User: How can a small helical protein grip a surface made mostly of loops, where acidic and basic side chains lie among a few nonpolar ones? That is the problem at this site on methionine aminopeptidase from Bacillota.

The target sequence: MAVTIKSSQEIELMRQAGKILAKVHEGLKKELKPGMSTLDIDRIGEEMIRSFGCEPSFKNYQGYPASVCVSINEEVVHGIPRKDRIIEEGDIVSLDTGVIYKGYQSDAARTHGVGEITEDARLLIERTRQSFFEGMKYAVAGNHLHDISGAIGDYAESFGYGVVRDLCGHGIGTHMHEDPEIPNYRKFRRGIKLRAGMTLAVEPMINLGTERVVWMDDDWTVVTQDMDLSAHYENTILIREGKPEILSLTDSEIAEGIWSNDPIL

The starting minibinder, 87 residues long: MEELVEKLKKIAEEEGVSDEFLQGVKILYEQYKVLVNKEERDFKLFRKLIAYLERLAERFKDNPLISSALKEFVAEAKKVLEEAEAQ

A model of the two together, with the target as the first chain:
């Protein structure tokens, strides 16, 4: 699929999809507690998505059986919600979901600590999120795709973390996965030139240990090869002439002041 | 090691525990085969997997069949590591 430039009307639809998705993520964060199954989380997430009049992006997408990917500790991505998989005190839980609003996709992920977590886990989560924002410094029209990729990877690697190489971010629009692929690490070539109106899902996947991963027998769940912790942070973004607009930024994140979509600030 | 992996699979089935808990066991078993065959060896990885499975056994302390089988697997993996490092 060629890289698309979205019209102002398409951008507004993607803004609405992103805002709804952000509300879903806020609700899931509030509901996340020890003793819940990952199936409980999926049911809550799907109900929220449908309550906004949207469809869950992941349900039946390429055979995926659920609406929310719930990936715990060593699971990098695509954990399948199950009644017998229970969230426990001390876990870190990566939630990844998307909504379809009037035919337009959104995609976002957050990793949350449950109760008291280790300092290593806390730092991994915080620095995985920060690696995304290091990438956002370069997500400007006229820069190149791999400027984003390199900023993410260099930041994460500066702490000795493994950056997942087998999975990448992607373009997004009417399809969940569109060109281009967006690595989370520095590449020799600069990649395509960024143009205003591109919409991208940028998603660092950062491991406490090795960059290497293994697919589980369920054909979906990806785990770190060394069973060490992994964290995931993702937003859908809009490339502009200046700083990007992060379409899936949550109200809590806005209140923290971690990013302003105001192009002047 | 193979017999212990099959023992863990059978216990998981009989206890009605989902097989996700076996993924670390499966990965360690693949690394065991690498060590035994003297291929590209990663002792650091093998140690990390042992430590993970020790924590997993403690998480299953209320299921003595699973916890005991995991401890047996870990003990055998430690012996393999010591022998491989001595070469």
């Amino acid at each position: 699929m060629a890289v698309t430039i979205k019209s102002s009307q398409e951008i507004e639809l993607m803004r609405q999809a992103g805002k709804i998705l952000a509300k879903v993520h806020e609700g899931l964060k509030k509901e996340l507690k020890p003793g819940m199954s990952t199936l409980d989380i999926d049911r809550i997430g799907e109900e929220m998505i449908r309550s906004f009049g949207c469809e869950p992006s992941f349900k039946n997408y390429q055979g995926y059986p659920a609406s929310v990917c719930v990936s715990i500790n060593e699971e990098v991505v695509h954990g399948i919600p199950r009644k017998d998989r229970i969230i426990e005190e001390g876990d870190i839980v990566s939630l990844d979901t998307g909504v379809i609003y009037k035919g337009y996709q959104s995609d976002a992920a957050r990793t949350h600590g449950v109760g008291e977590i280790t300092e290593d886990a806390r730092l991994l989560i915080e620095r995985t999120r920060q690696s995304f924002f290091e990438g956002m410094k370069y997500a400007v029209a006229g820069n190149h795709l791999h400027d984003i990729s390199g900023a993410i990877g260099d930041y994460a690697e500066s702490f000795g973390y493994g950056v997942v190489r087998d999975l990448c971010g992607h373009g997004i629009g009417t399809h969940m996965h569109e060109d281009p692929e967006i690595p989370n690490y520095r590449k020799f070539r600069r990649g395509i030139k960024l143009r205003a109106g591109m919409t991208l899902a940028v998603e660092p996947m950062i491991n406490l240990g090795t960059e290497r991963v293994v697919w589980m027998d369920d054909d979906w769940t990806v785990v770190t090869q060394d069973m060490d912790l992994s964290a995931h942070y993702e937003n859908t973004i809009l490339i502009r002439e200046g700083k990007p607009e992060i379409l899936s930024l949550t109200d809590s994140e806005i209140a923290e002041g971690i990013w302003s979509n105001d192009p002047i600030l | 090691m193979e017999e212990l992996v099959e023992k863990l699979k059978k216990i998981a089935e009989e206890e009605g525990v989902s097989d996700e808990f076996l993924q670390g066991v499966k990965i360690l078993y693949e690394q065991y085969k690498v060590l035994v065959n003297k291929e590209e060896r990663d002792f650091k990885l093998f140690r990390k997997l042992i430590a993970y499975l020790e924590r997993l056994a403690e998480r299953f302390k209320d299921n003595p069949l699973i916890s005991s089988a995991l401890k047996e697997f870990v003990a055998e993996a430690k012996k393999v590591l010591e022998e491989a490092e001595a070469q």

Advisor: The starting design approaches it with helices 2 and 3, mixing side-chain packing with salt bridges. Every structure and effect on binding here is a computed estimate, presumably reasonable but not measured. Each trial is compared with the template, meaning the best design so far.

User: For the binder's L45->Q variant, which way does binding move?

Advisor: Sharply downward, in the prediction. L45, on helix 3, rests against target Q225 and D226, and with glutamine there is no reliable bound arrangement. Although those neighbours are polar, they also present carbon atoms for packing, which leucine may cover better than an amide can.

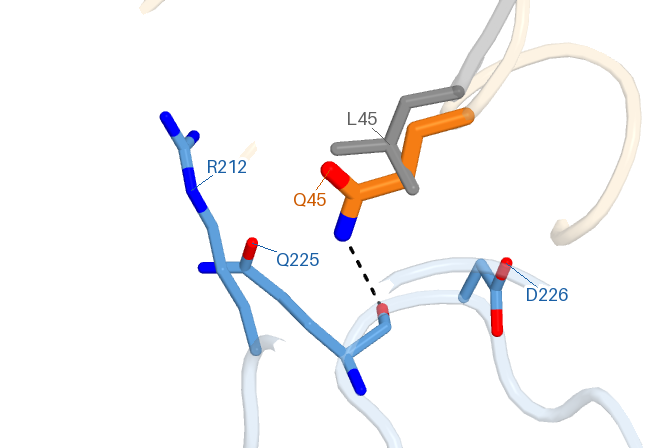
L45->Q near target R212, Q225 and D226, with the old side chain gray, the new one orange and target residues blue. In every panel, a dashed line is a polar contact in that particular model; some don't hold up in repeat predictions, and the text doesn't count them.

User: Could K48->A give the binder a tighter hold?

Advisor: No, a looser hold is predicted. K48, on helix 3, lies against target D226 and D228 and forms salt bridges with both. Alanine only grazes D226, so the lost charge and reach probably account for the decline.

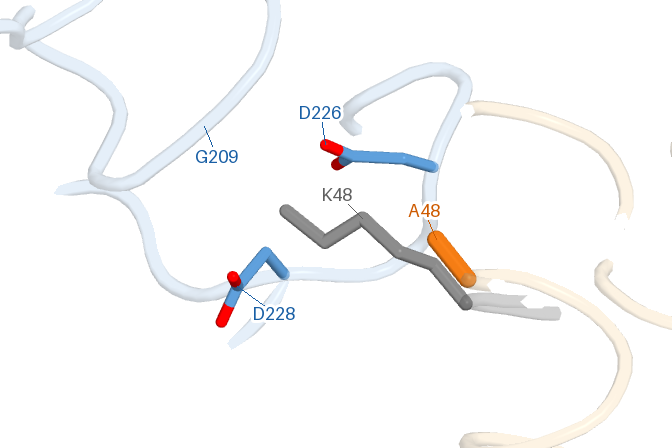
K48->A near target G209, D226 and D228.

User: How does L45->F alter the interaction?

Advisor: The modelled interaction is greatly diminished. Leucine's fit against target Q225 and D226 gives way to a complex that cannot be placed with confidence. Since glutamine also fares badly, this position seems to need leucine's shape as well as its nonpolar character.

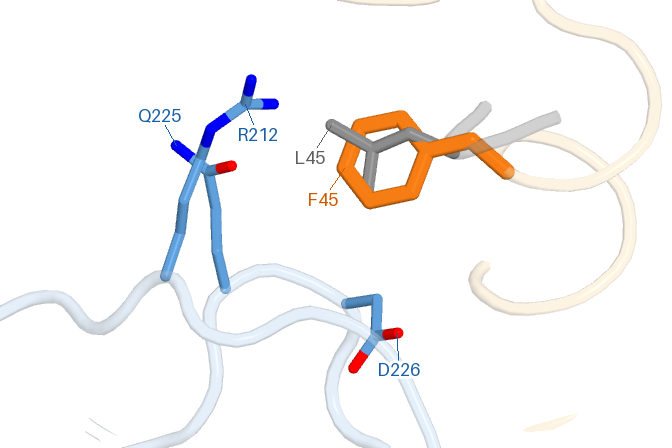
L45->F near target R212, Q225 and D226.

User: Does Y52->L make this a better binder?

Advisor: No, it is predicted to be a far worse one. Y52, on helix 3, leans on target M227, and the leucine variant has no dependable docking. Methionine often associates well with aromatic rings, and leucine may be a poor substitute for that broad face.

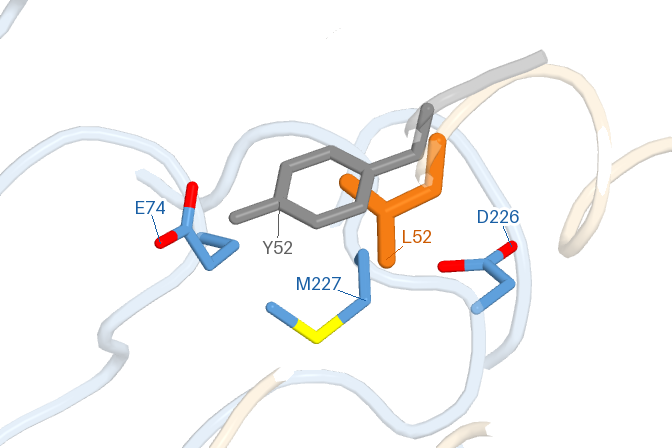
Y52->L laid onto the earlier design's pose, near target E74, D226 and M227.

User: What's the effect of K48->Y on binding, in brief?

Advisor: Strongly negative, as computed. Tyrosine cannot replace lysine's salt bridges to target D226 and D228, and the binder's placement becomes uncertain. Together with the alanine result, this suggests that bulk is no substitute for positive charge here.

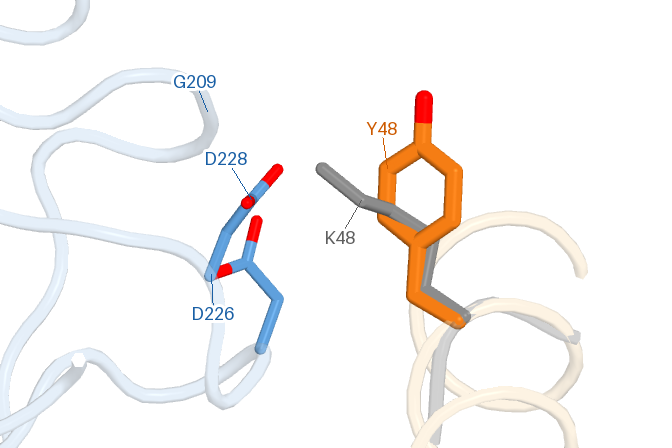
K48->Y laid onto the earlier design's pose, near target G209, D226 and D228.

User: In which direction does Q23->V shift binding?

Advisor: Upward: predicted binding improves, and this variant becomes the template. On helix 2, glutamine meets target M216, whereas valine nestles against M216, V223 and M227. A compact nonpolar side chain probably suits this hydrophobic patch because it covers the surface without burying a polar group.

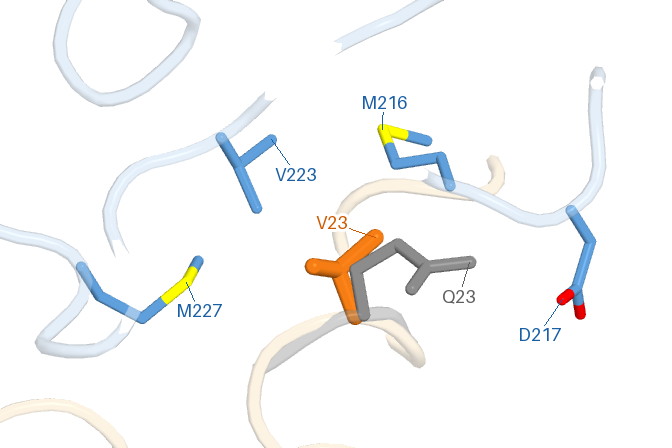
Q23->V near target M216, D217, V223 and M227.

User: Could L28->F tighten the hold?

Advisor: No, the hold is expected to loosen. Neither side chain at this helix 2 position makes lasting contact with the target, so the contacts don't explain the result.

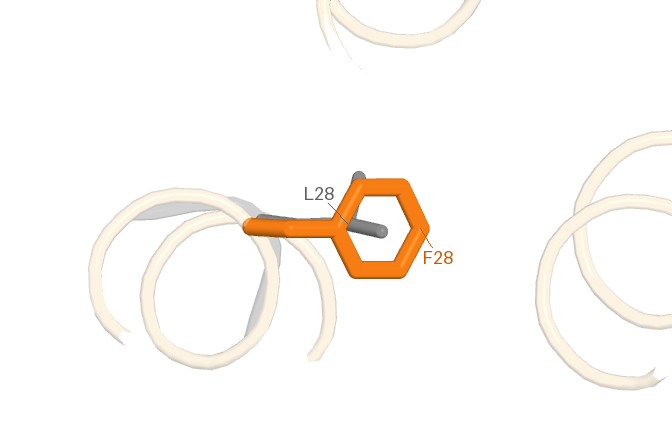
L28->F, with no target residue close enough to be drawn.

User: How do I11->V and F73->L together alter the interaction?

Advisor: The predicted interaction is enhanced, and both mutations join V23 in the template. Binder positions 11, on helix 1, and 73, on helix 4, have no consistent target partner before or after. The smaller side chains might adjust the binder's own packing, but neither mutation can be credited alone.

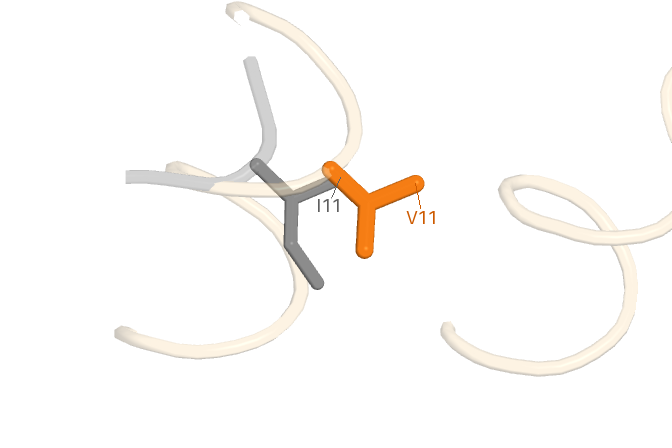
I11->V, with no target residue close enough to be drawn.

User: Is the binder better with E20->A?

Advisor: No, it is modelled as worse. In the template, E20 on helix 2 lies against target R85 and forms a salt bridge with it. Alanine merely brushes target E74, E75, M216 and M227. The binder also loses the contacts of S18 with target D84, D19 with target R82, and its own V23 with target V223. New contacts from helix 3 apparently don't compensate.

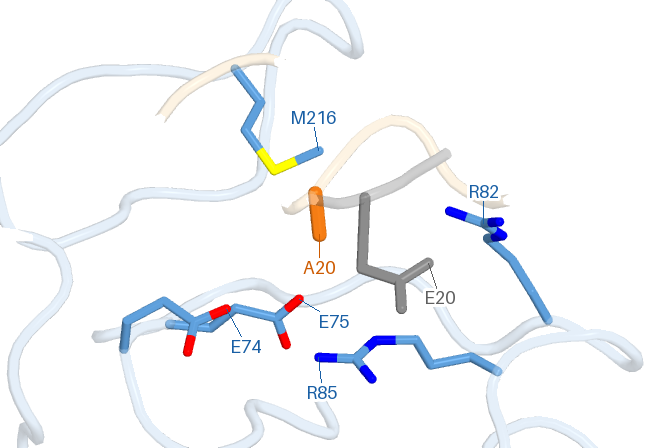
E20->A near target E74, E75, R82, R85 and M216.

User: Briefly, what does I27->R do to binding?

Advisor: The predicted effect is strongly negative. I27, on helix 2, sits against target V214 and Q225. Arginine keeps both contacts and adds a hydrogen bond to the Q225 backbone. Despite other gains, binder V23 parts from target V223, and binder D42 loses its salt bridge to target R212. A long, charged side chain may be costly beside this nonpolar patch, even with an extra hydrogen bond.

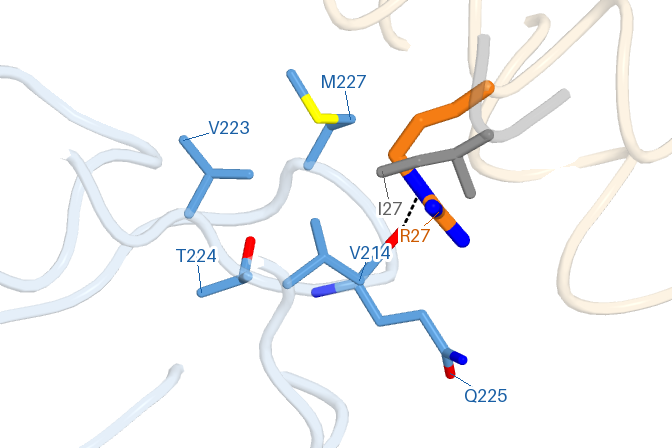
I27->R near target V214, V223, T224, Q225 and M227.

User: Which way does binding go with S18->G plus E20->A?

Advisor: Downward: computed binding deteriorates. S18, in a binder loop, rests on target D84, while glycine only skims target R82. Alanine again gives up the salt bridge to target R85, and binder V23 loses target M227. E20->A is unfavorable alone, so glycine's share is unclear.

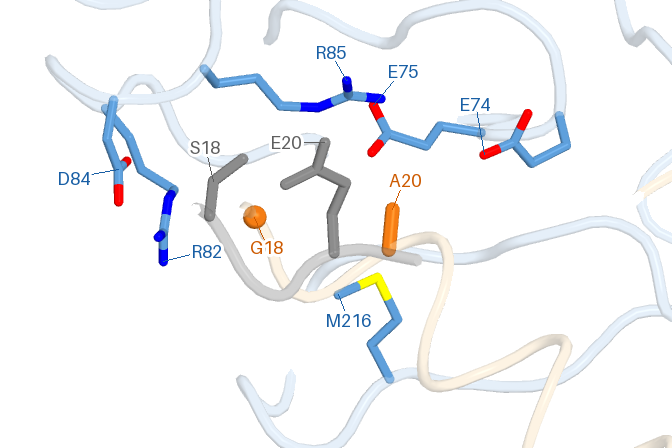
S18->G and E20->A near target E75, R82, D84, R85 and M216.

User: Might Y52->V give a tighter hold?

Advisor: No, a much looser one is predicted. Valine still touches target M227, as tyrosine does; elsewhere, binder I27 gains that methionine and binder S18 loses target D84. These changes hardly explain so large a drop, but the leucine and valine results both suggest that tyrosine's size or ring matters.

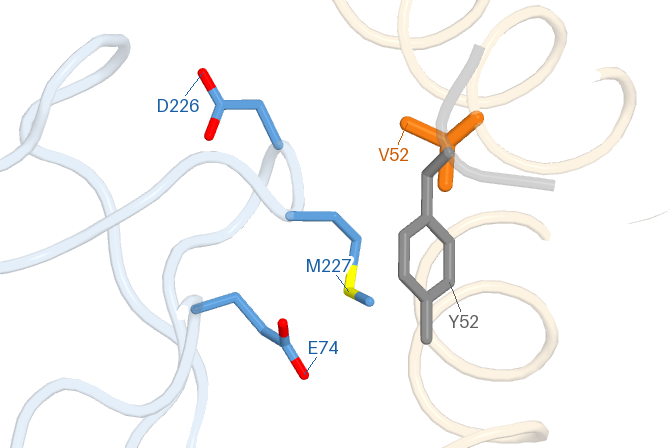
Y52->V near target E74, D226 and M227.

User: How does K48->T change the interaction?

Advisor: It is greatly diminished in the prediction. Threonine stays against target D226, but loses D228 and forms neither of lysine's salt bridges. Alanine, tyrosine and threonine differ widely in shape, so the missing charge is the likeliest common cause.

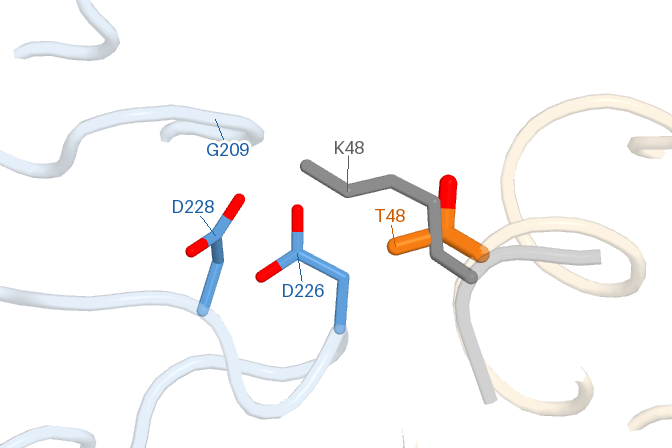
K48->T near target G209, D226 and D228.

User: Does V23->R make a better binder?

Advisor: No, a worse one is expected. Arginine keeps target M216 and gains a salt bridge to target E75, but gives up valine's packing with target V223 and M227. It also brings positive charge close to target R82 and R85. Repulsion and poorer nonpolar coverage plausibly outweigh the new pairing.

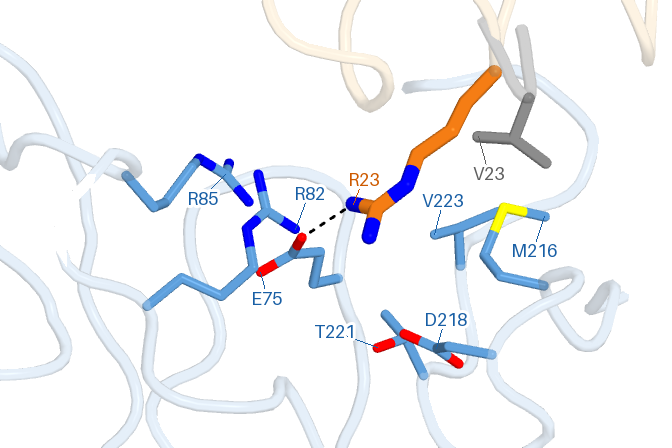
V23->R near target E75, R82, R85, M216 and V223.

User: In short, what's the effect of K26->Q with I27->R?

Advisor: Strongly negative for modelled binding. On helix 2, glutamine loses the salt bridge from K26 to target D217. Arginine hydrogen-bonds to the backbone of target Q225, but lacks isoleucine's packing against target V214 and Q225. Because I27->R alone is already very damaging, this trial doesn't establish what K26 is worth.

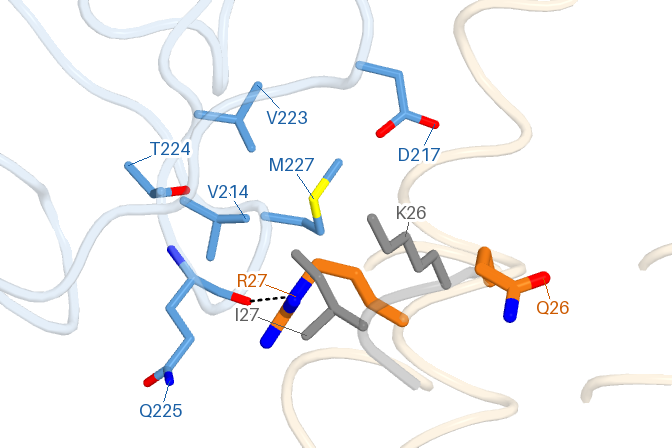
K26->Q and I27->R near target V214, D217, V223, Q225 and M227.

User: For S18->E, what is the direction of any change?

Advisor: Downward: binding is predicted to weaken. Serine's contact with target D84 disappears, glutamate finds no stable partner, and binder E20 loses its salt bridge to target R85. An added acid near D84 may unsettle this edge of the interface.

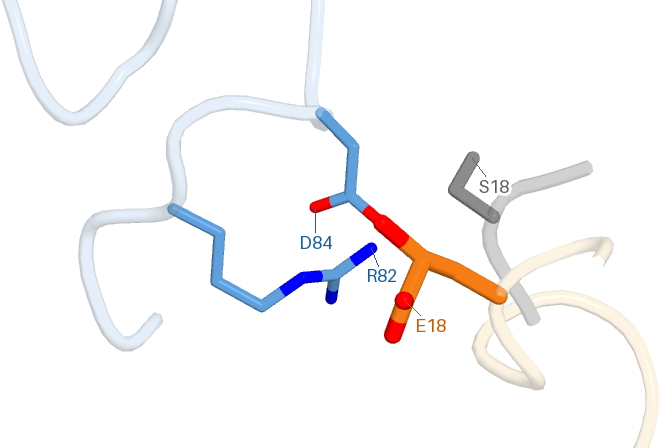
S18->E near target R82 and D84.

User: Could V34->K give the binder a firmer grip?

Advisor: Yes, a firmer grip is predicted, and the mutation enters the template. Neither residue at this helix 2 position engages the target consistently, so the effect seems indirect. On helix 3, binder R55 gains a hydrogen bond to the backbone of target M227, and binder R59 gains packing with target E88 and a salt bridge to target D91. The bridge from binder D42 to target R212 is lost.

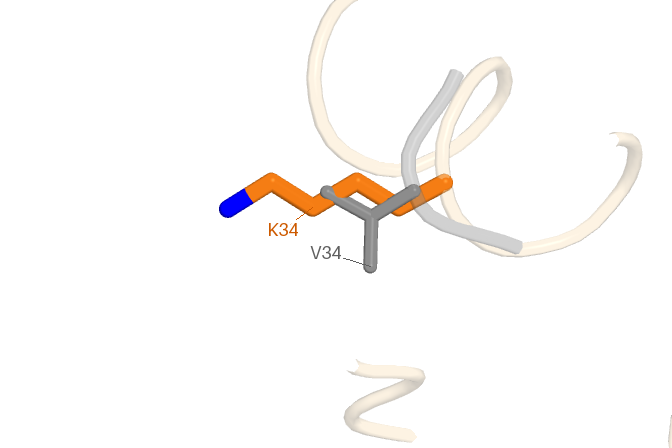
V34->K, with no target residue close enough to be drawn.

User: Which design is best overall?

Advisor: The one carrying I11->V, Q23->V, V34->K and F73->L. It is predicted to bind far better than the starting design, with a confidently modelled interface.

Its sequence: MEELVEKLKKVAEEEGVSDEFLVGVKILYEQYKKLVNKEERDFKLFRKLIAYLERLAERFKDNPLISSALKELVAEAKKVLEEAEAQ

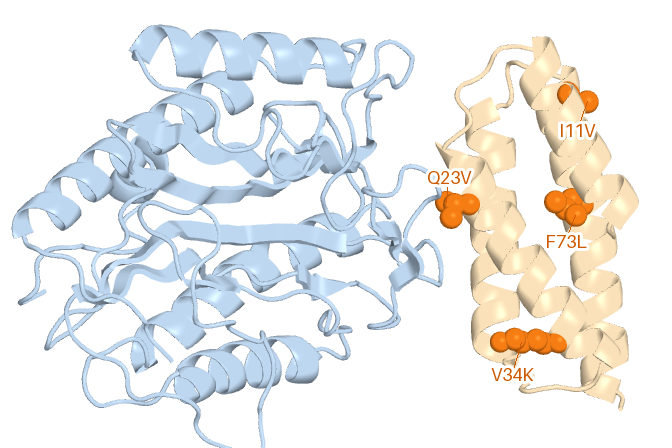
The whole final complex, with the target pale blue, the binder pale orange and the side chains that differ from the start as orange spheres.

User: What does this target want from a binder?

Advisor: The predictions favor a closely fitted, largely nonpolar centre. On binder helix 2, that means compact valine at 23 for target M216, V223 and M227, and isoleucine at 27 for target V214 and Q225. On helix 3, it means leucine at 45 against target Q225 and D226, and tyrosine at 52 against target M227.

Around that centre, they favor matched charges: binder K48 for target D226 and D228, and binder E20 for target R85, with small, neutral S18 beside target D84. Binder D19, K26 and R59 also form salt bridges, though no trial isolates their value. Positions without direct contact can help or hurt as well.

The predictions argue against removing the charge at binder position 20 or 48, adding an acid at 18, trading the ring at 52 for a smaller aliphatic group, or making 45 polar or aromatic. They also disfavor arginine at 23 or 27, even where it gains a salt bridge or hydrogen bond.